User: The target is the glycine cleavage system H protein from Chitinophagaceae: MKNSPAPEDNLYYTHDHEWVRFQGQIAYVGICTFKLTGIRQIHDVEFTSTEAMKKRGEIVAVLHYESYRIPIHMPVDGEILGFNEKLSGENRNIFLQQSEQNKWVALIVPAIPHQNDGLLSPEQYQTKTKPFI

The starting design is a 74-residue minibinder: MELEEILELFGLDGDYTPRQLFKMLKSASGISQELRRLLIEHLSDPGNDPEDIIPPDRIQEIFEKALERFRRRQ

Modelled complex:
């Protein structure tokens, strides 16, 4: 019913150019466009196990492009419910063409609902990155 | 997939919390990843406390709406 009526109020960032969008009791974890600068292809993706609770900063996935490794980390403590199917299939390169808000990697359940402690607001992220966005 | 099949797959004839349902959906086999995600999203309505009990009629209603959305994407 309420599928992102006000996504900006629930959107936060990490210092490692990852975003998290809270949606009720769940959240999507994704990649900022800046982190993918110069990446033209995703040759492979390694996903972490979903069996255990993850702490903030633990690896969720690693994208591979030639010799580059682009790790994506848990933005908060929580449990991973699943990964973006587009990253595990033949359509990985379509992922790169998605808008930033659609470049999600994992669907999680934060250990504490709406936990945004230690995350950057959109304004804070914009200021710290000094982006020409 | 029909609503009755999903309800049978999970044995949803009782009360559950959203957190219990997330765990069941995470481990479920026999449903597509897209359907699993839609079911999870519809269960995550901001008005639901993760510890609040969701009665069977409400679970059925939520799953039916997720299934309707899934079918439209086919």

Where does it sit?

Reply: Mostly against the target's strands. Binder Phe22 and Ile40 cover a hydrophobic patch formed by target Ile26, Leu81, Leu107 and Val109, flanked by the target's Gln25, Tyr28 and Glu79. All structures and binding outcomes here are computed, not measured. Each design is compared with the template, the best one so far.

User: Does E41K make this a better binder?

Reply: No, a far worse one is predicted. Binder Glu41 hydrogen-bonds to target Tyr28 and rests against it. Lysine cannot accept a hydrogen bond, which may be why no reliable complex emerges.

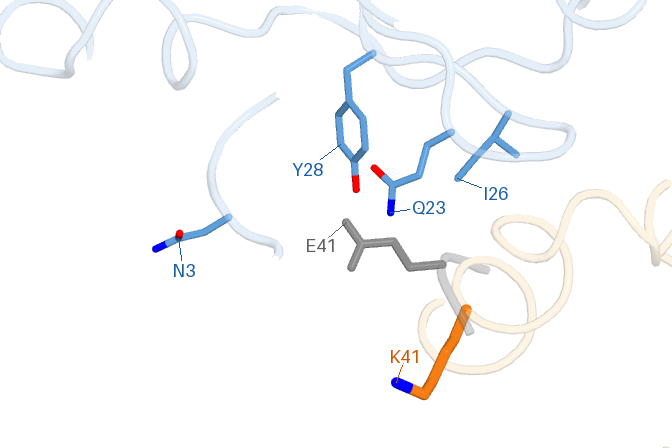
E41K near target Ile26 and Tyr28, with the old side chain gray, the new one orange and target residues blue. Throughout, dashed lines are the polar contacts of just the one model drawn; a bond that most other predictions lack is treated as absent in the text.

User: Tighter or looser binding after I40F?

Reply: Neither, really, in the prediction. Binder Ile40 touches target Ile26, Leu81 and Leu107, while phenylalanine keeps only the leucines. Its larger surface may compensate, but the template keeps isoleucine.

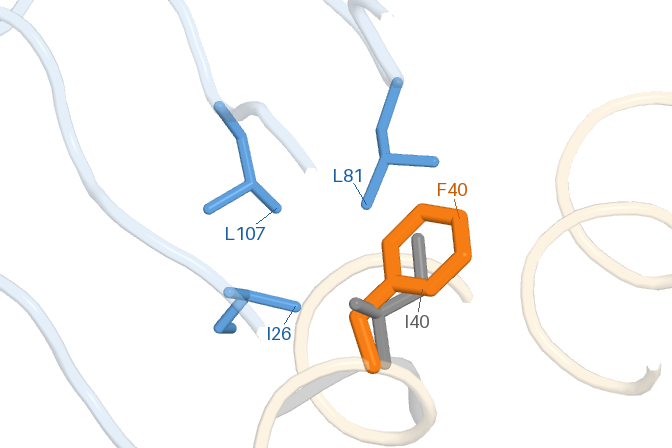
I40F beside target Ile26, Leu81 and Leu107.

User: Could R37S+S44E cost the binder some grip?

Reply: Yes, the predicted grip loosens greatly. Binder Arg37 hydrogen-bonds to target Tyr28 and lies against Trp104, while binder Ser44 bonds to the backbone of target Gln23. The mutant has no dependable placement. Glutamate may crowd serine's spot, but either mutation could be responsible.

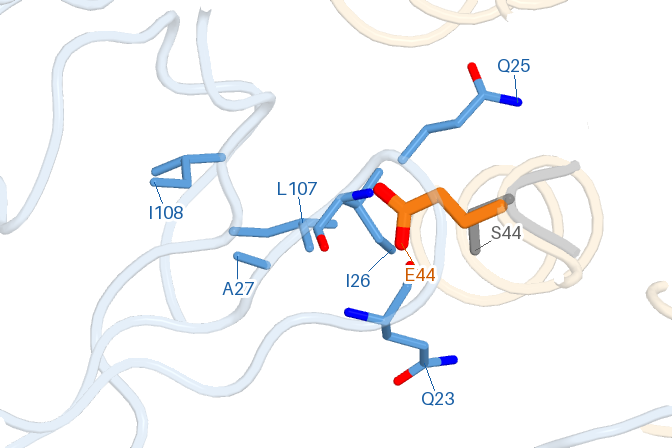
S44E overlaid on the template's pose, near target Gln23, Gln25 and Ile26.

User: Could you say whether L67E is favorable for binding?

Reply: It is predicted to be strongly unfavorable. Binder Leu67, in helix 4, has no lasting target contact, so contacts don't explain why docking becomes uncertain. A charge there might disturb the binder's fold.

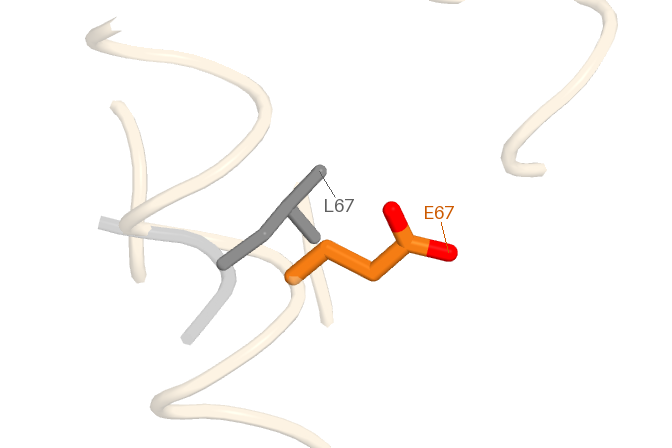
L67E overlaid on the template's pose, with no target residue nearby.

User: What happens to binding when the binder carries D49R?

Reply: It is expected to deteriorate sharply. Binder Asp49 only grazes target Gln25, yet arginine leaves no convincing complex. Perhaps aspartate helps shape its own loop.

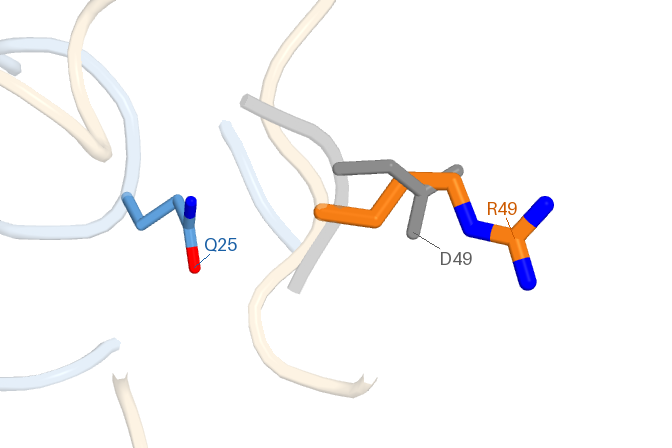
D49R overlaid on the template's pose, near target Gln25.

User: Does P18I improve the binder?

Reply: No, predicted binding is about the same. Binder Pro18 brushes target Gln25, and isoleucine makes fuller contact without evident benefit, so proline stays.

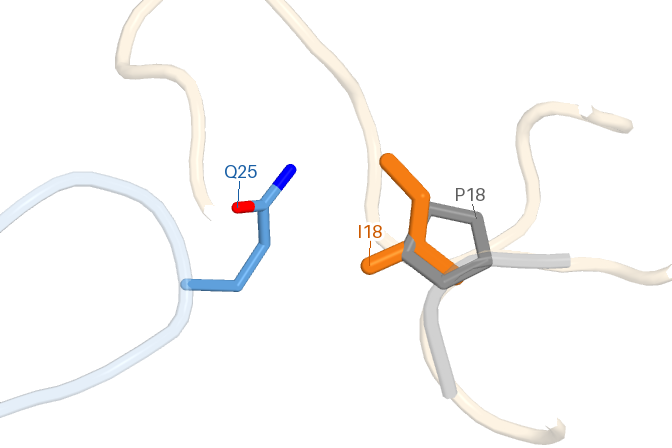
P18I beside target Gln25.

User: Tighter or looser after K23R?

Reply: Tighter, as modeled, and this becomes the template. Both side chains form a salt bridge with target Glu79, but arginine's broad guanidinium group may pair better with the carboxylate. Binder Ser44 also gains a hydrogen bond to the backbone of target Ile26.

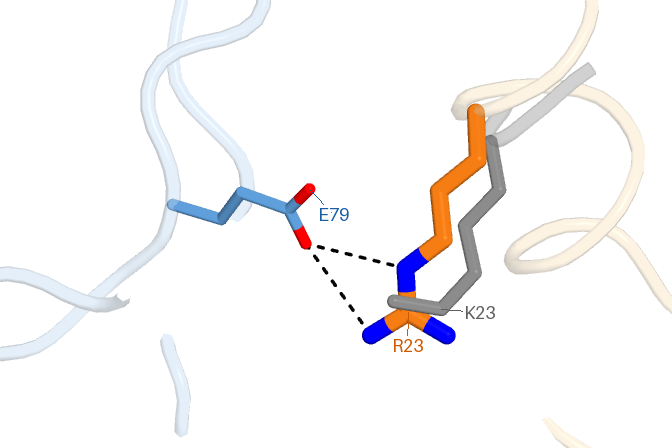
K23R beside target Glu79.

User: Could K26R+P46S weaken the grip?

Reply: No, the predicted grip tightens, and both mutations join the template. Like lysine, binder Arg26 bonds to the backbones of target Thr50 and Ile80, pairs with Glu79 and touches Leu81, though it no longer rests on Thr50. Binder Pro46 lies against target Gly24, whereas serine just skims Gln25.

Elsewhere, binder Arg19 gains a salt bridge to target Glu79, and the backbones of binder Leu43 and Ser44 gain hydrogen bonds to target Gln25, while Ser44 loses another bond to it. Neither mutation can be credited alone.

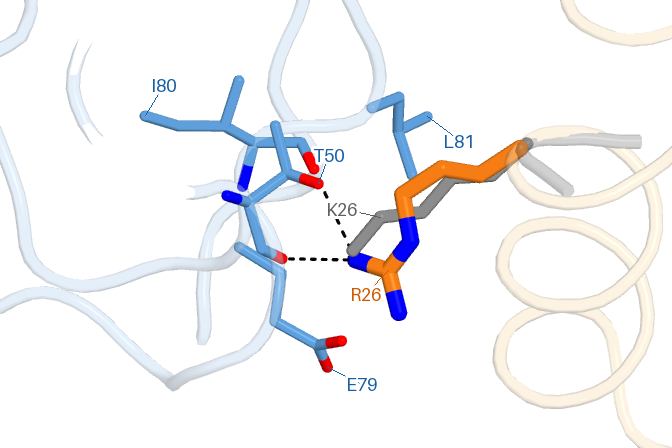
K26R among target Thr50, Glu79, Ile80 and Leu81.

User: Is L43N+S44N a favorable change?

Reply: No, it is highly unfavorable in the prediction. Binder Leu43 bonds through its backbone to target Gln25, and binder Ser44 to the target backbone at Gln23, Gln25 and Ile26. The asparagines yield no trustworthy arrangement. Crowding at 44 or lost hydrophobicity at 43 could explain it.

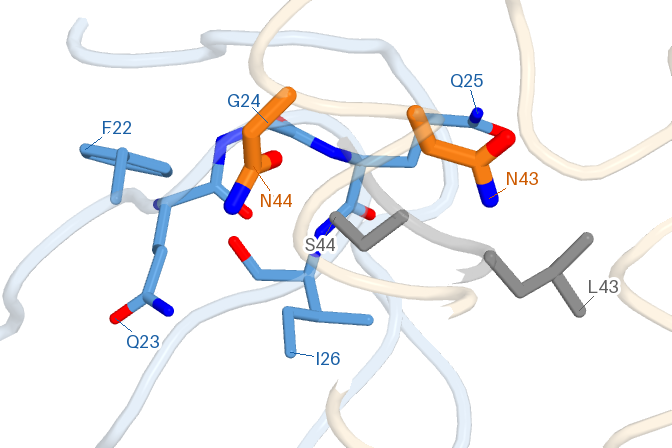
L43N+S44N overlaid on the template's pose, near target Gln23, Gln25 and Ile26.

User: What happens to binding with N48E?

Reply: Predicted binding falls steeply. Binder Asn48 only lightly meets target Gln25 and Pro113, too little to explain why glutamate leaves the placement unresolved.

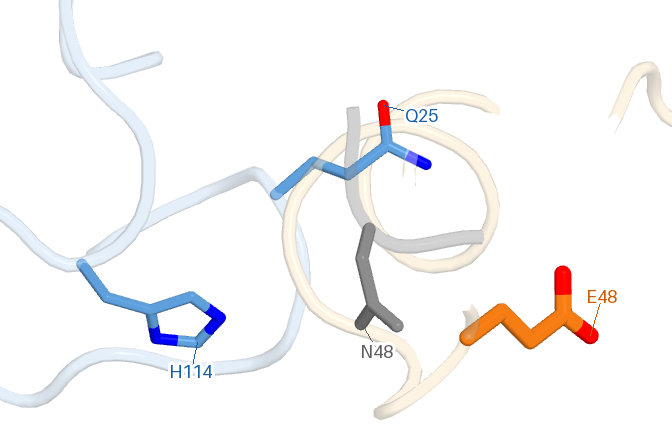
N48E overlaid on the template's pose, near target Gln25 and His114.

User: Does R26K+D49R make a better binder?

Reply: No, a much worse one is predicted, with no reliable docking. Binder Arg26 holds target Glu79 and nearby backbone, while binder Asp49 hardly reaches target Gln25. Since Lys26 works in earlier templates and D49R is damaging alone, D49R is the likelier cause.

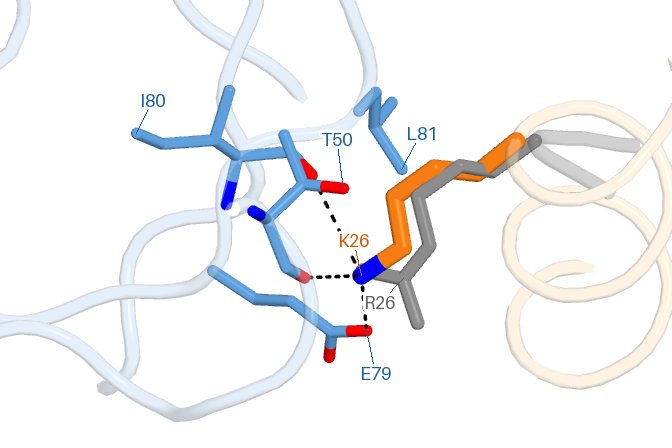
R26K among target Thr50, Glu79, Ile80 and Leu81.

User: Tighter or looser after R26T?

Reply: Far looser, by prediction, and the complex is ill-defined. Short, neutral threonine presumably cannot replace binder Arg26 in pairing with target Glu79 and spanning the backbones of Thr50 and Ile80.

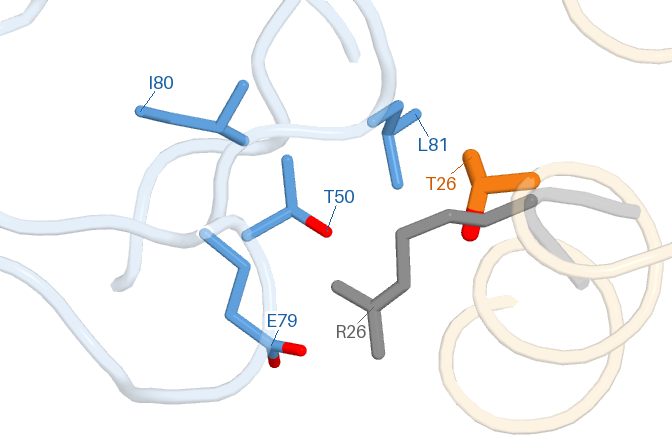
R26T overlaid on the template's pose, near target Thr50, Glu79 and Ile80.

User: Could I40L cost some grip?

Reply: Yes, the modeled grip loosens. Leucine keeps target Leu81 and Leu107 but misses Ile26, and binder Leu43 loses its backbone bond to target Gln25. Phenylalanine also misses Ile26 without a penalty, so leucine may lack both isoleucine's fit and the ring's compensating bulk.

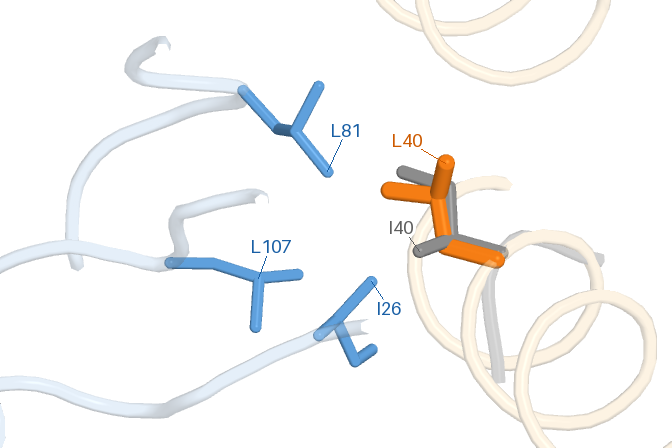
I40L beside target Ile26, Leu81 and Leu107.

User: Would you call L43T favorable?

Reply: No, it is predicted to be very unfavorable, with no clear binding position. Binder Leu43 bonds to target Gln25 through its backbone, which threonine shares, so the effect is probably indirect. A smaller, beta-branched side chain may support helix 3 poorly.

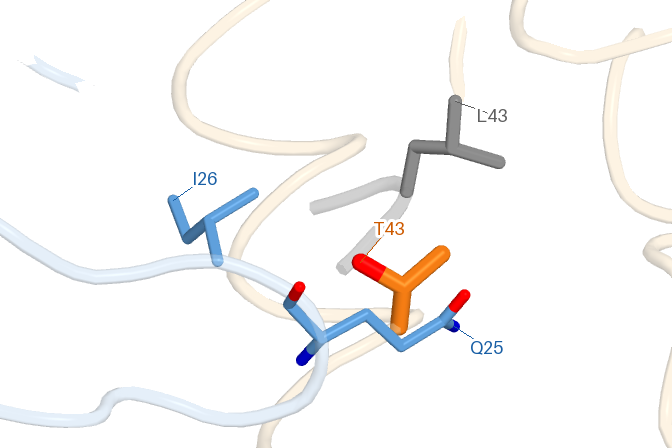
L43T overlaid on the template's pose, near target Gln25 and Ile26.

User: What happens when the binder carries R73I?

Reply: Binding is expected to stay level, and the template is unchanged. Neither residue at this end of helix 4 keeps contact with the target.

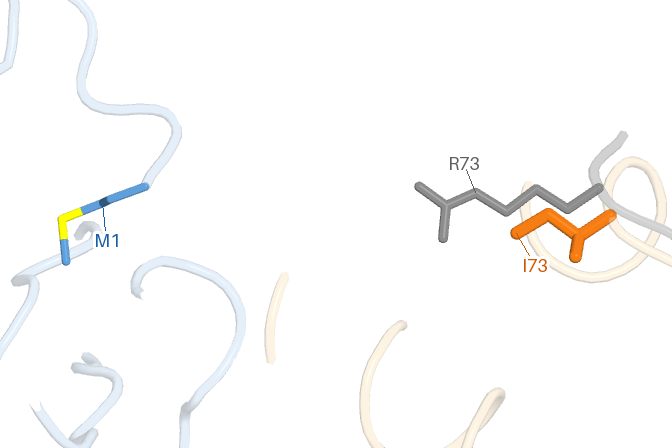
R73I with target Met1.

User: Does R19N make the binder better?

Reply: No, far worse, as modeled. Binder Arg19 forms a salt bridge with target Glu79 and bonds to the backbone of Pro110, whereas asparagine merely grazes target Val109. The binder shifts, and its Leu43, Ser44 and Gly47 lose backbone bonds to target Gln25. Arginine's reach and charge seem to hold the orientation.

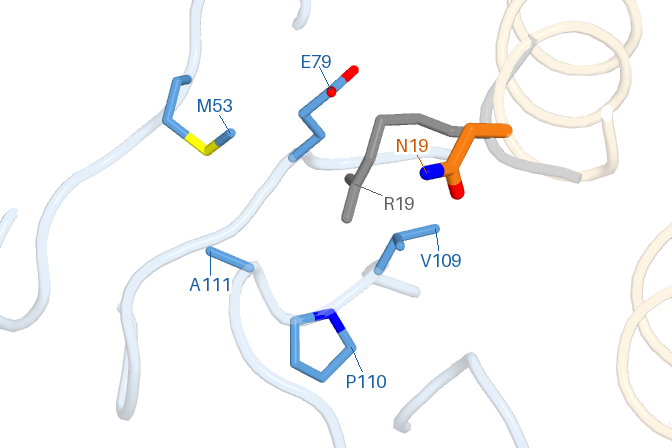
R19N near target Glu79, Val109 and Pro110.

User: Tighter or looser after R37I?

Reply: Tighter, in the prediction, so it enters the template. Isoleucine gives up binder Arg37's hydrogen bond to target Tyr28 but stays against Trp104, whose ring may suit a nonpolar neighbor. Binder Gln33 gains bonds to the backbones of target Phe83 and Glu85, although binder Leu43 loses its bond to target Gln25.

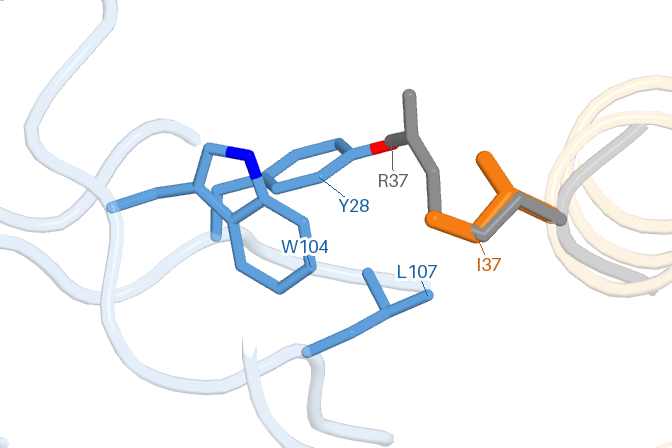
R37I beside target Tyr28, Trp104 and Leu107.

User: Could P50D loosen the grip?

Reply: No, the predicted grip stays about as before, and proline is kept. Binder Pro50 rests on target Gln25 and Pro113, which aspartate scarcely meets. Binder Asn48 gains a backbone bond to target Gln25, perhaps offsetting those lost by binder Ser44 and Gly47.

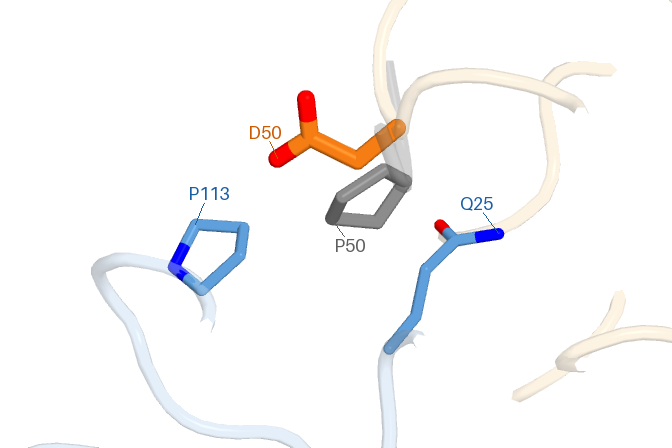
P50D beside target Gln25 and Pro113.

User: Is N48E favorable on this template?

Reply: No, predicted binding is again far worse, with no settled complex. Binder Asn48 still makes only glancing contact with target Gln25 and Pro113, so its role may lie in shaping the loop.

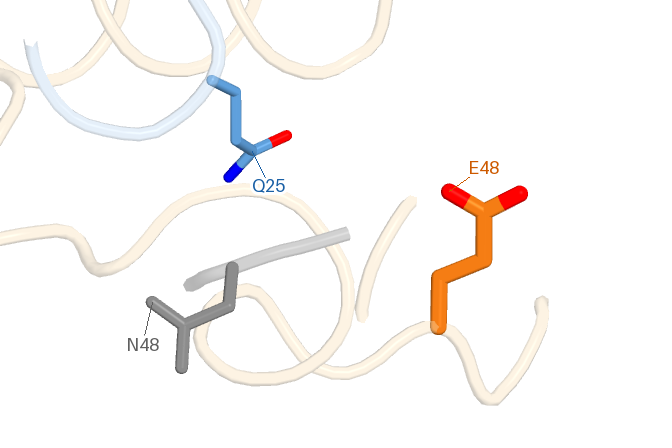
N48E overlaid on the template's pose, near target Gln25.

User: Which design is best overall?

Reply: The one carrying K23R+K26R+R37I+P46S: MELEEILELFGLDGDYTPRQLFRMLRSASGISQELRILLIEHLSDSGNDPEDIIPPDRIQEIFEKALERFRRRQ

It is predicted to bind far better than the starting design, with a confidently modeled interface.

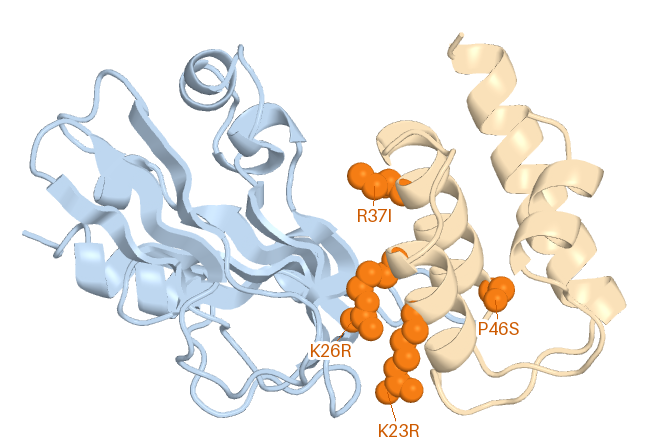
The final complex, with the target pale blue, the binder pale orange and mutated side chains as orange spheres.

User: What does this target want from a binder?

Reply: The predictions favor long, positive side chains around target Glu79, here binder Arg19, Arg23 and Arg26. They favor binder Phe22 and Ile40 on the hydrophobic patch, and Ile37 against target Trp104. Hydrogen bonds complete the interface: binder Glu41 engages target Tyr28, while binder Gln33 and the small Ser44 reach the target's backbone.

They disfavor short, neutral residues at binder positions 19 and 26, lysine at 41, leucine at 40 and possibly larger residues at 44, which changes only in pairs. They also favor keeping binder Leu43, Asn48, Asp49 and Leu67, whose side chains touch the target little but may hold the binder in shape.